# Fitting a minibinder to a sigma-70 factor

The target is an RNA polymerase sigma-70 factor from Echinicola, or possibly one domain of it: MANSRSSDTELLELMASHNDQRAFNTIFDYYWDELYHLAIVKTSCPDLAQDLAHEVFINLWKYRKTIKVKATFSAYLATMLKYGFFRHLAKQDKESVKGDFLAEPYHEEHGFSIMEFNELYDKISQIKSSLPPRCKAIFEMNSFQQMSVEEIATNFKISSSTVRNQLARAREVFKEQLTEDVSLITLLAIFFH

The starting minibinder has 63 residues: ERREEEAEAFMRAFVPFIERLKRHTGDGESVEEAIETALILFQVYFPDFGPDYPERYLRDLRQ

A model of the two together, with the target as the first chain:
């Protein structure tokens, strides 16, 4: 069966505007193998991969009227899968009592859902934790306590040039790590428009 | 001048989300996490504006 991008747009419109289950089934048939394979690569677990891929299509149908696809539809589905995987990791990592997964994650509002934000915050926190201790302290004083370069320099008894270099180092670590994750690039694009 | 418009647009996108989060969860921890994220991202992408710029938009959200 040939894969056509123009038919994706038509199928999405039928699904959203007419609740067309046959259009949904056609999308499922087109993309199931691709998504399942991607989920296998991420999880190394067939049962979990199947659950994650199914969840993508359940959410696609559930939120069909509010979904806005800015990139290719394939990329959009892959992003949904990544968010599902991150949500699973957060749940597995501890006893999270937060939220109803299926009720909230893909709620369409300008910007992003609470689930998308949680994944961004987790990544931001991971990057922050990876900073060398002095670099992290200086970055936090500047960012969270609104201390100037001069105030920080006085506090640590170091030059303002050294403070600026540490702040620049921290910013570059964040930029590098954030640009390595396509899902986070997509979320950040949402913020900038 | 263009950078100022971009910095303002960034903050204006974040504030409504944090307000929704506050209403939706009622959880002060989640609001602080969102504020922290906004501050970090602003410093990463708009470093020339200094640390006080984003605080002007976020101060009232902390209560």
């Amino acid at each position: 069966m040939a894969n056509s991008r123009s038919s994706d747009t038509e199928l999405l419109e039928l699904m959203a505007s007419h609740n067309d289950q046959r259009a949904f089934n056609t999308i499922f048939d087109y993309y199931w193998d691709e998504l399942y394979h991607l989920a296998i690569v991420k999880t190394s677990c067939p049962d979990l991969a199947q659950d994650l891929a199914h969840e993508v299509f359940i959410n696609l149908w559930k939120y069909r009227k509010t979904i806005k696809v800015k990139a290719t539809f394939s990329a959009y589905l892959a992003t949904m899968l990544k968010y599902g995987f991150f949500r699973h990791l957060a749940k597995q990592d501890k006893e999270s009592v937060k939220g109803d997964f299926l009720a909230e994650p893909y709620h369409e509002e300008h910007g992003f859902s609470i689930m998308e934000f949680n994944e961004l915050y987790d990544k931001i926190s991971q990057i922050k934790s990876s900073l060398p201790p002095r670099c992290k302290a200086i970055f936090e004083m500047n960012s969270f306590q609104q201390m100037s370069v001069e105030e920080i320099a006085t506090n640590f008894k170091i030059s303002s040039s050294t403070v600026r270099n540490q702040l620049a180092r921290a910013r570059e670590v964040f930029k590098e790590q954030l640009t390595e994750d396509v899902s986070l690039i997509t979320l950040l694009a949402i913020f900038f428009h | 001048e263009r950078r100022e418009e971009e910095a303002e647009a960034f903050m204006r996108a974040f504030v409504p989300f944090i307000e929704r989060l506050k209403r939706h969860t009622g959880d002060g921890e989640s609001v602080e996490e969102a504020i922290e994220t906004a501050l970090i991202l602003f410093q990463v992408y708009f470093p020339d504006f200094g640390p006080d710029y984003p605080e002007r938009y976020l101060r009232d959200l902390r209560q």

The site is largely hydrophobic. Binder helix 2 runs across target Phe117, Leu120, Ile124, Phe139, Phe144 and Phe174. Helix 1 also meets target Phe117, along with Phe191 and Phe192, while helix 3 and the loop before it reach target Gln146.

All structures and outcomes here come from modelling complexes and scoring their interfaces, not from measurement. Each trial mutates the parent, meaning the best binder so far, and is compared with it.

## Helix 2 and its surroundings

Q: Binder Glu33 rests on target Tyr121, and binder Ile40 sits among target Ile124, Phe139, Phe144 and Phe174. What does E33L/I40V do?

A: Computed binding goes down, and the parent stays. Both new side chains keep the same partners, but the binder shifts and its Glu36 loses a salt bridge to target Lys128. Valine, one carbon smaller, may fill the hydrophobic pocket less well, though either mutation could be responsible.

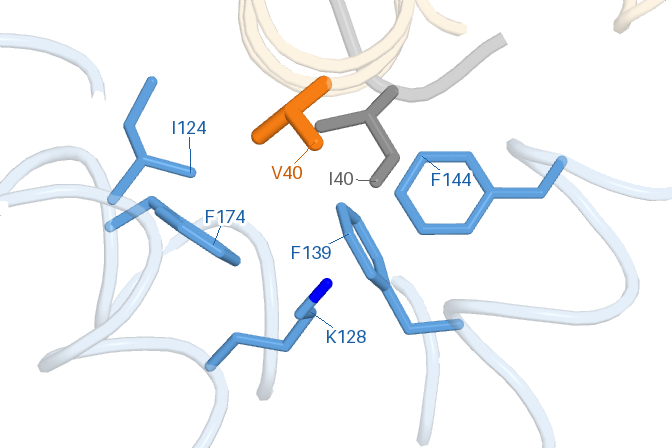
I40V with target Ile124, Lys128, Phe139, Phe144 and Phe174; in close-ups the old side chain is gray, the new one orange and target residues blue. Only one of the repeated predictions is pictured each time, with dashes for its possible hydrogen bonds; a bond that most other predictions lack is treated as absent in the text.

Q: Binder Phe17 touches target Phe112, Ile114 and Phe117, binder Leu39 meets target Phe144, and binder Val44 meets target Phe174 and Lys175. How does F17N/L39G/V44S fare?

A: Predicted affinity falls sharply, and the variant is dropped. No reliable complex emerges. Removing hydrophobic side chains from both helices probably costs too much packing, and glycine may also loosen helix 2.

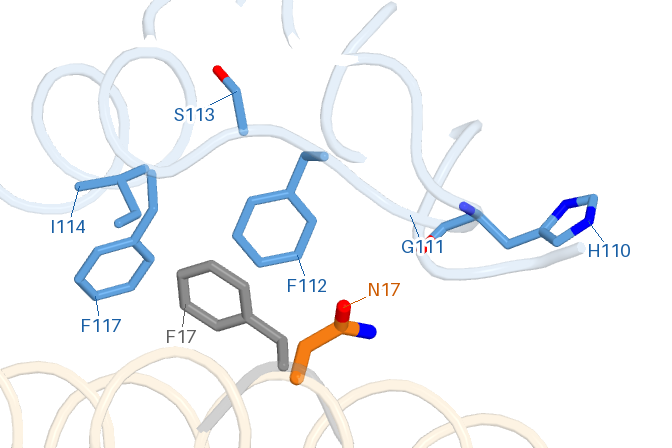
F17N, overlaid on the parent's pose, with target His110, Gly111, Phe112, Ser113, Ile114 and Phe117.

Q: Binder Gln43 lies against target Phe139 and Ser143. What follows from Q43R?

A: The prediction is essentially level, so glutamine stays. Arginine touches the same residues, suggesting that its long stem substitutes for glutamine's while its charge adds little.

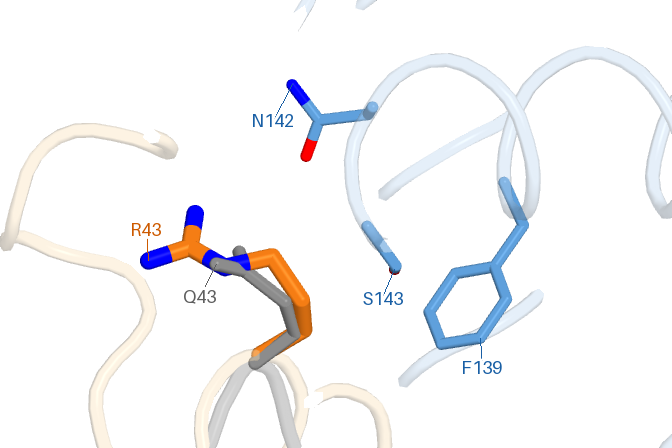
Q43R, with the parent overlaid on the new pose, beside target Phe139, Asn142 and Ser143.

Q: Binder Ile40 occupies the pocket formed by target Ile124 and the nearby phenylalanines. What happens with I40K?

A: It badly underperforms in silico and is discarded. The binder can no longer be placed with confidence, probably because burying lysine's charge among nonpolar side chains means giving up favorable contact with water.

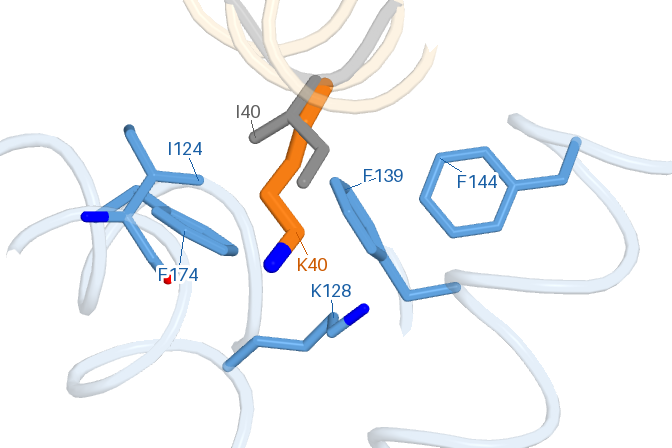
I40K, overlaid on the parent's pose, with target Ile124, Lys128, Phe139, Phe144 and Phe174.

Q: Next door, binder Leu41 contacts target Ile124 and Leu188. How does L41M compare?

A: It is far inferior by the score, so leucine remains. There is no dependable pose to explain why. Since methionine is also hydrophobic, the position may need leucine's branched shape.

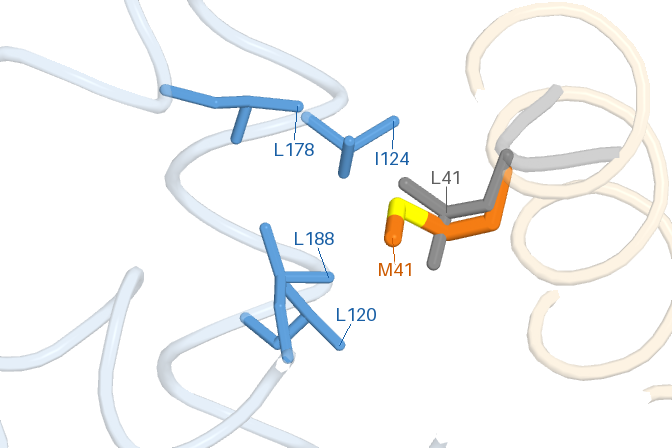
L41M, overlaid on the parent's pose, with target Leu120, Ile124, Leu178 and Leu188.

Q: Binder Ile40 fills its pocket, the binder's loop residue Pro51 touches target Asn142 and Gln146, and its Asp52, in helix 3, grazes that glutamine. What about I40M/P51G/D52T?

A: This variant comes out far behind in the prediction and is set aside. Its placement is uncertain. Methionine may fit the pocket poorly and glycine may slacken the loop, but the effects cannot be separated.

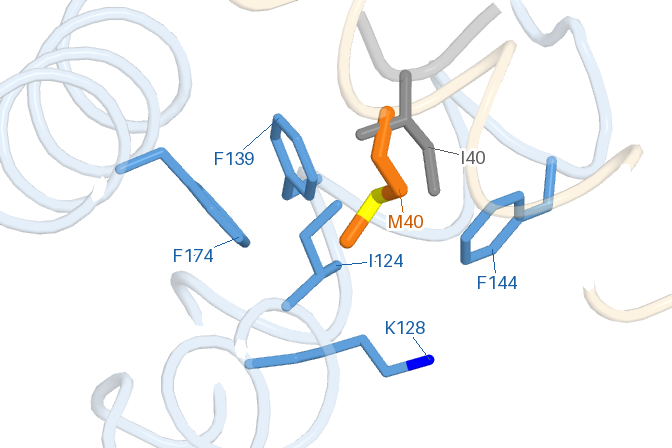
I40M with target Ile124, Lys128, Phe139, Phe144 and Phe174.

Q: Binder Asp27, in a loop, has no lasting target contact, while binder Glu33 meets target Tyr121 and binder Pro51 meets target Asn142 and Gln146. Where does D27E/E33F/P51V land?

A: Predicted affinity falls, leaving the parent in place. The pose moves, yet the mutated positions neither gain nor lose partners, so the contacts offer no clear explanation.

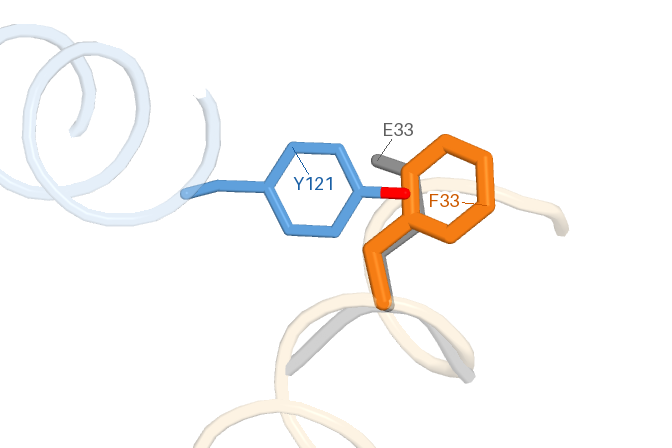
E33F, with the parent overlaid on the new pose, beside target Tyr121.

## Position 14 on helix 1

Q: Binder Phe14 leans on target Phe191. What is the effect of F14N?

A: Computed binding hardly changes, and the mutation is not kept. Asparagine finds no stable partner. The binder shifts, its Phe17 leaves target Phe112, and its Arg20 loses a hydrogen bond to that residue's backbone. These contacts appear dispensable.

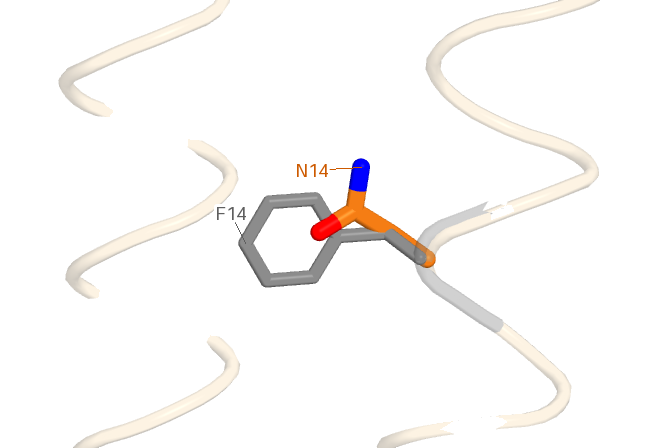
F14N, with the parent overlaid on the new pose and no target residue close enough to draw.

Q: Starting from the same contact between binder Phe14 and target Phe191, what does F14W do?

A: It outperforms the parent in silico and replaces it. Tryptophan keeps target Phe191 and also reaches Phe117, although binder Arg20 again loses its hydrogen bond. The original ring apparently contributes little, whereas the larger one may span enough hydrophobic surface to matter.

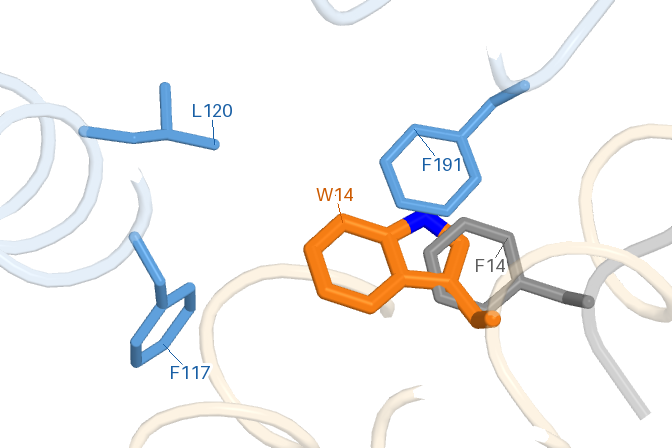
F14W with target Phe117, Leu120 and Phe191.

## Helix 3, the adjoining loop and helix 2

Q: Binder Arg56, in helix 3, makes no persistent contact with the target. Does R56Q matter?

A: The two designs are about even by the score, and arginine stays. Glutamine does not engage the target either, which probably explains the indifference.

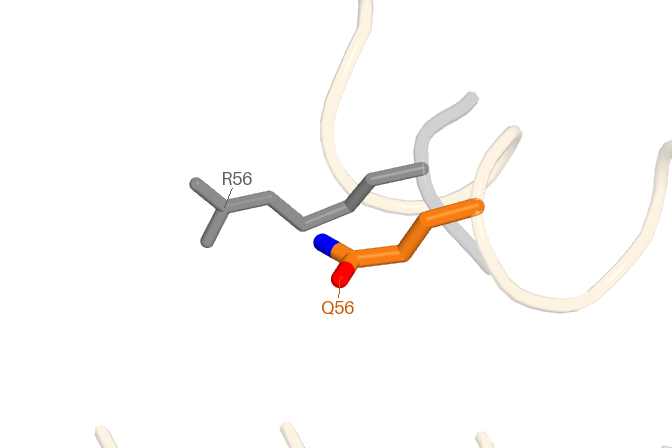
R56Q, with no target residue close enough to draw.

Q: Binder Glu33 now touches target Phe117 and Tyr121, and binder Pro51 still meets target Asn142 and Gln146. How does E33L/P51H fare?

A: It comes out behind in the prediction and is not adopted. Leucine retains only target Tyr121, while histidine keeps proline's partners. The lost contact or a less rigid loop could account for the decline.

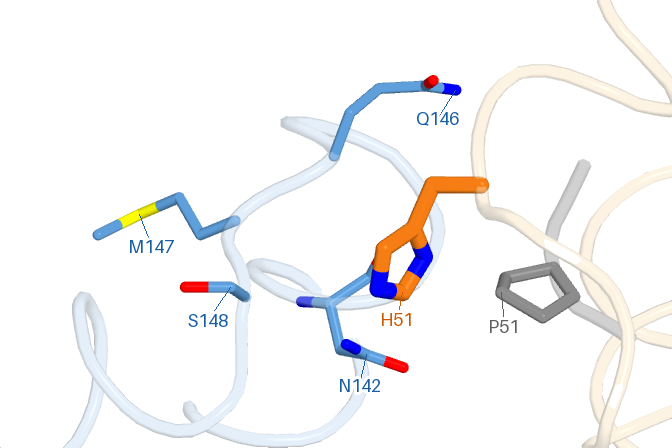
P51H with target Asn142, Gln146, Met147 and Ser148.

Q: Binder Ile40 sits in the target's phenylalanine-lined pocket, and binder Asp52 brushes target Gln146. What comes of I40M/D52I?

A: Computed binding goes down steeply, so the parent stands. No trustworthy pose is found. Both variants containing I40M behave this way, which casts suspicion on methionine's fit, although it is never tested alone.

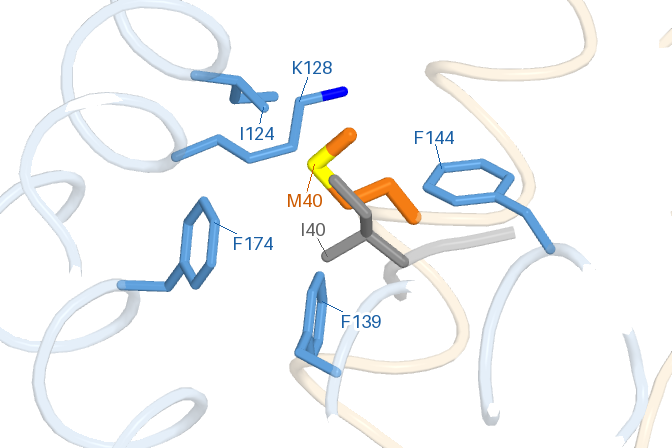
I40M among target Ile124, Lys128, Phe139, Phe144 and Phe174.

Q: With binder Glu33 against target Phe117 and Tyr121, and binder Asp52 just reaching target Gln146, what does E33Q/D52V do?

A: Predicted affinity rises, and this becomes the parent. Glutamine keeps both aromatic partners, and valine settles against target Gln146. Binder Arg20 regains its hydrogen bond to the backbone of target Phe112, while binder Phe46 loses target Phe192. Closer packing at position 52 or removing a charge beside the rings may help, but neither mutation can take sole credit.

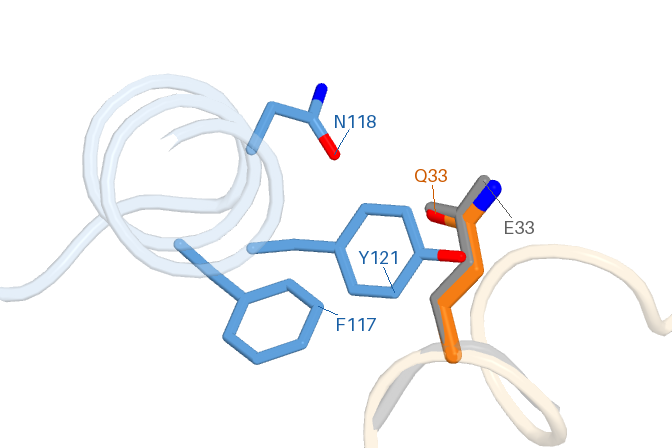
E33Q, with the previous parent overlaid on the new pose, beside target Phe117, Asn118 and Tyr121.

## Along helices 1 and 2

Q: In the binder, Glu6 of helix 1 skims target Arg87, while the binder's Pro16 (helix 1) and Ser30 (helix 2) have no regular target partners. What happens with E6D/P16V/S30L?

A: The variant is superior by the score and is carried forward. In a shifted pose, binder Val16 meets target Leu89 and Ala90, binder Leu30 meets target Phe117, and binder Asp6 grazes target His193. Added hydrophobic contact is a plausible cause, as is freeing helix 1 of a proline, which interrupts backbone hydrogen bonding.

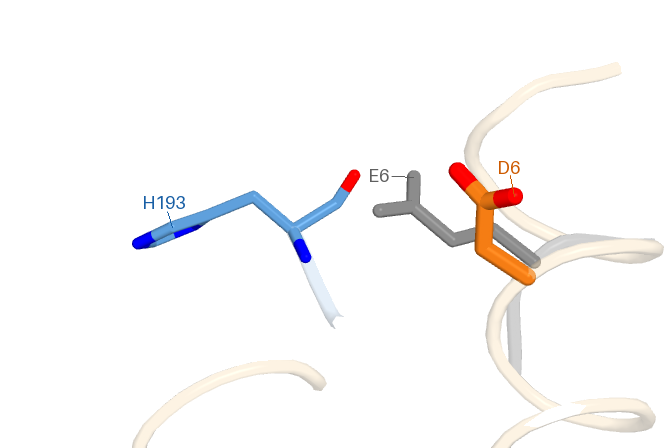
E6D, with the previous parent overlaid on the new pose, beside target His193.

Q: Binder Leu39, in helix 2, lies on target Phe144. How does L39T compare?

A: Predicted affinity holds roughly steady, and leucine is retained. Threonine touches target Ser143 and Phe144. The pose shifts, bringing binder Arg2 and Tyr45 onto target Phe192, while binder Glu55 loses its hydrogen bond to target Gln146. The gains and losses may cancel.

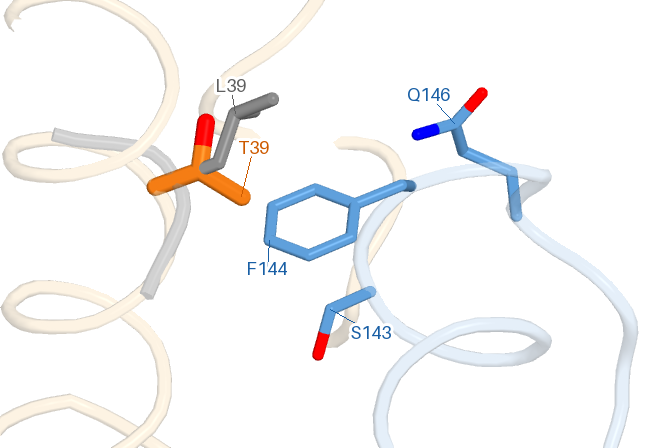
L39T with target Ser143, Phe144 and Gln146.

Q: Binder Val16 contacts target Leu89 and Ala90, binder His24 in helix 1 now lacks a consistent target partner, and binder Gln33 contacts target Phe117 and Tyr121. What about V16A/H24E/Q33R?

A: It roughly ties in silico, so the parent is unchanged. Neither alanine nor glutamate holds a target contact, arginine keeps both rings, and binder Glu55 leaves target Gln146 altogether. Unless another mutation compensates, valine's contacts seem to add little.

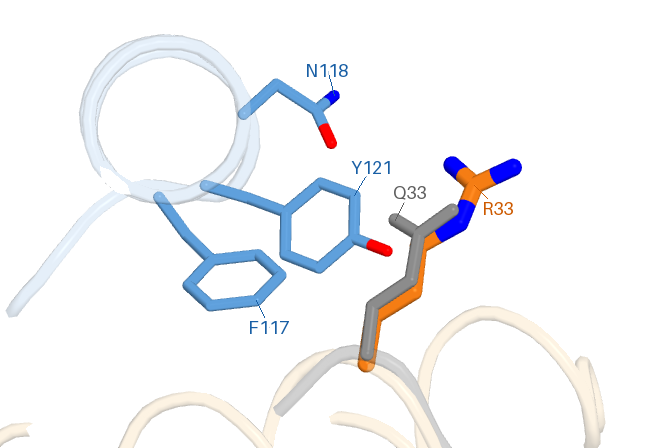
Q33R with target Phe117, Asn118 and Tyr121.

Q: Binder Glu36, in helix 2, forms a salt bridge with target Lys128 and rests against target Phe144. What does E36D change?

A: Computed binding stays about the same, and glutamate remains. The pose shifts, and the shorter aspartate keeps the phenylalanine contact without the salt bridge. That ion pair may be worth little, as is common where water competes for the charges.

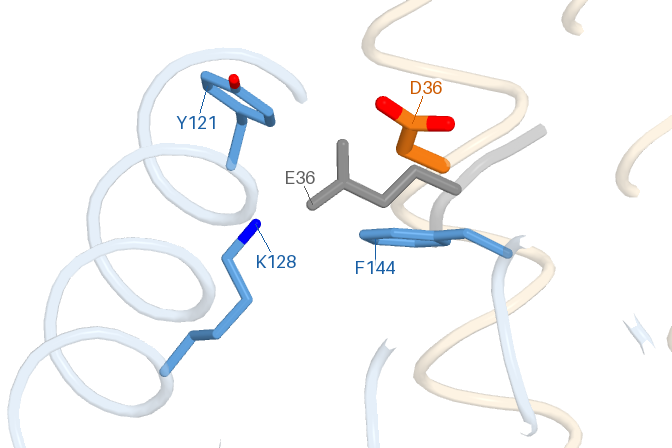
E36D with target Tyr121, Lys128 and Phe144.

Q: Binder Ile40 occupies its pocket, binder Leu41 touches target Ile124, and binder Val44 meets target Phe174 and Lys175. Where does I40A/L41Y/V44A land?

A: It finishes far behind in the prediction and is rejected. No convincing complex is modelled. The alanines probably leave hydrophobic space unfilled, while tyrosine may crowd the space that leucine occupies.

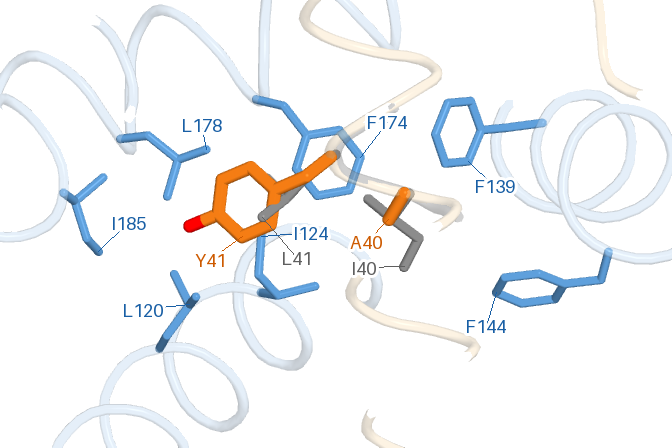
L41Y and I40A, overlaid on the parent's pose, with target Leu120, Ile124, Phe139, Phe144, Phe174, Leu178 and Ile185.

## The whole interface

The best design carries E6D/F14W/P16V/S30L/E33Q/D52V. Its interface is confidently modelled, and it comes out far ahead of the start in the prediction.

Its sequence is: ERREEDAEAFMRAWVVFIERLKRHTGDGELVEQAIETALILFQVYFPDFGPVYPERYLRDLRQ

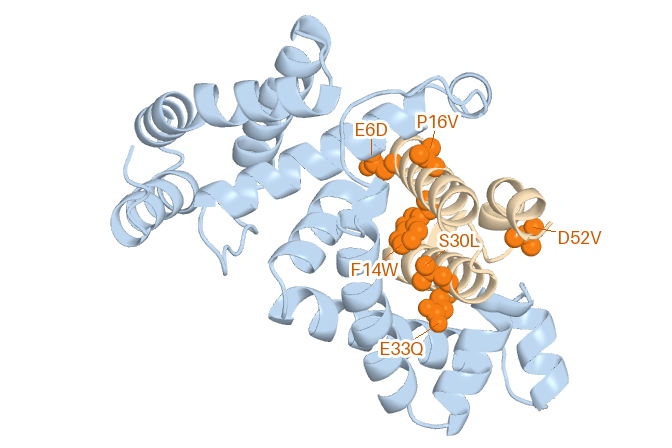
The final complex, with the target pale blue, the binder pale orange and side chains that differ from the start as orange spheres.

The predictions favor a closely fitted, branched hydrophobic face on binder helix 2. They favor Ile40 in the pocket of target Ile124, Phe139, Phe144 and Phe174, with binder Leu41 alongside, and single mutations show both positions to be sensitive. Binder Phe17, Val44 and Pro51 also look worth preserving, though that evidence comes only from combined mutations.

Around this core, the predictions favor covering target Phe117. Binder Trp14 is the one isolated gain, and in the final pose it lies on target Phe117 and Leu120. The binder's hydrophobic Leu30 and Val52 and neutral, polar Gln33 belong to favorable combinations. Binder positions 36, 39, 43 and 56 tolerate the polar replacements tried singly.

The predictions argue against lysine at binder position 40, methionine at 41, and shrinking several core side chains together. Less certainly, they also disfavor methionine or smaller residues at 40 and leucine or phenylalanine at 33. At this site, a side chain's shape appears to matter as well as its hydrophobicity.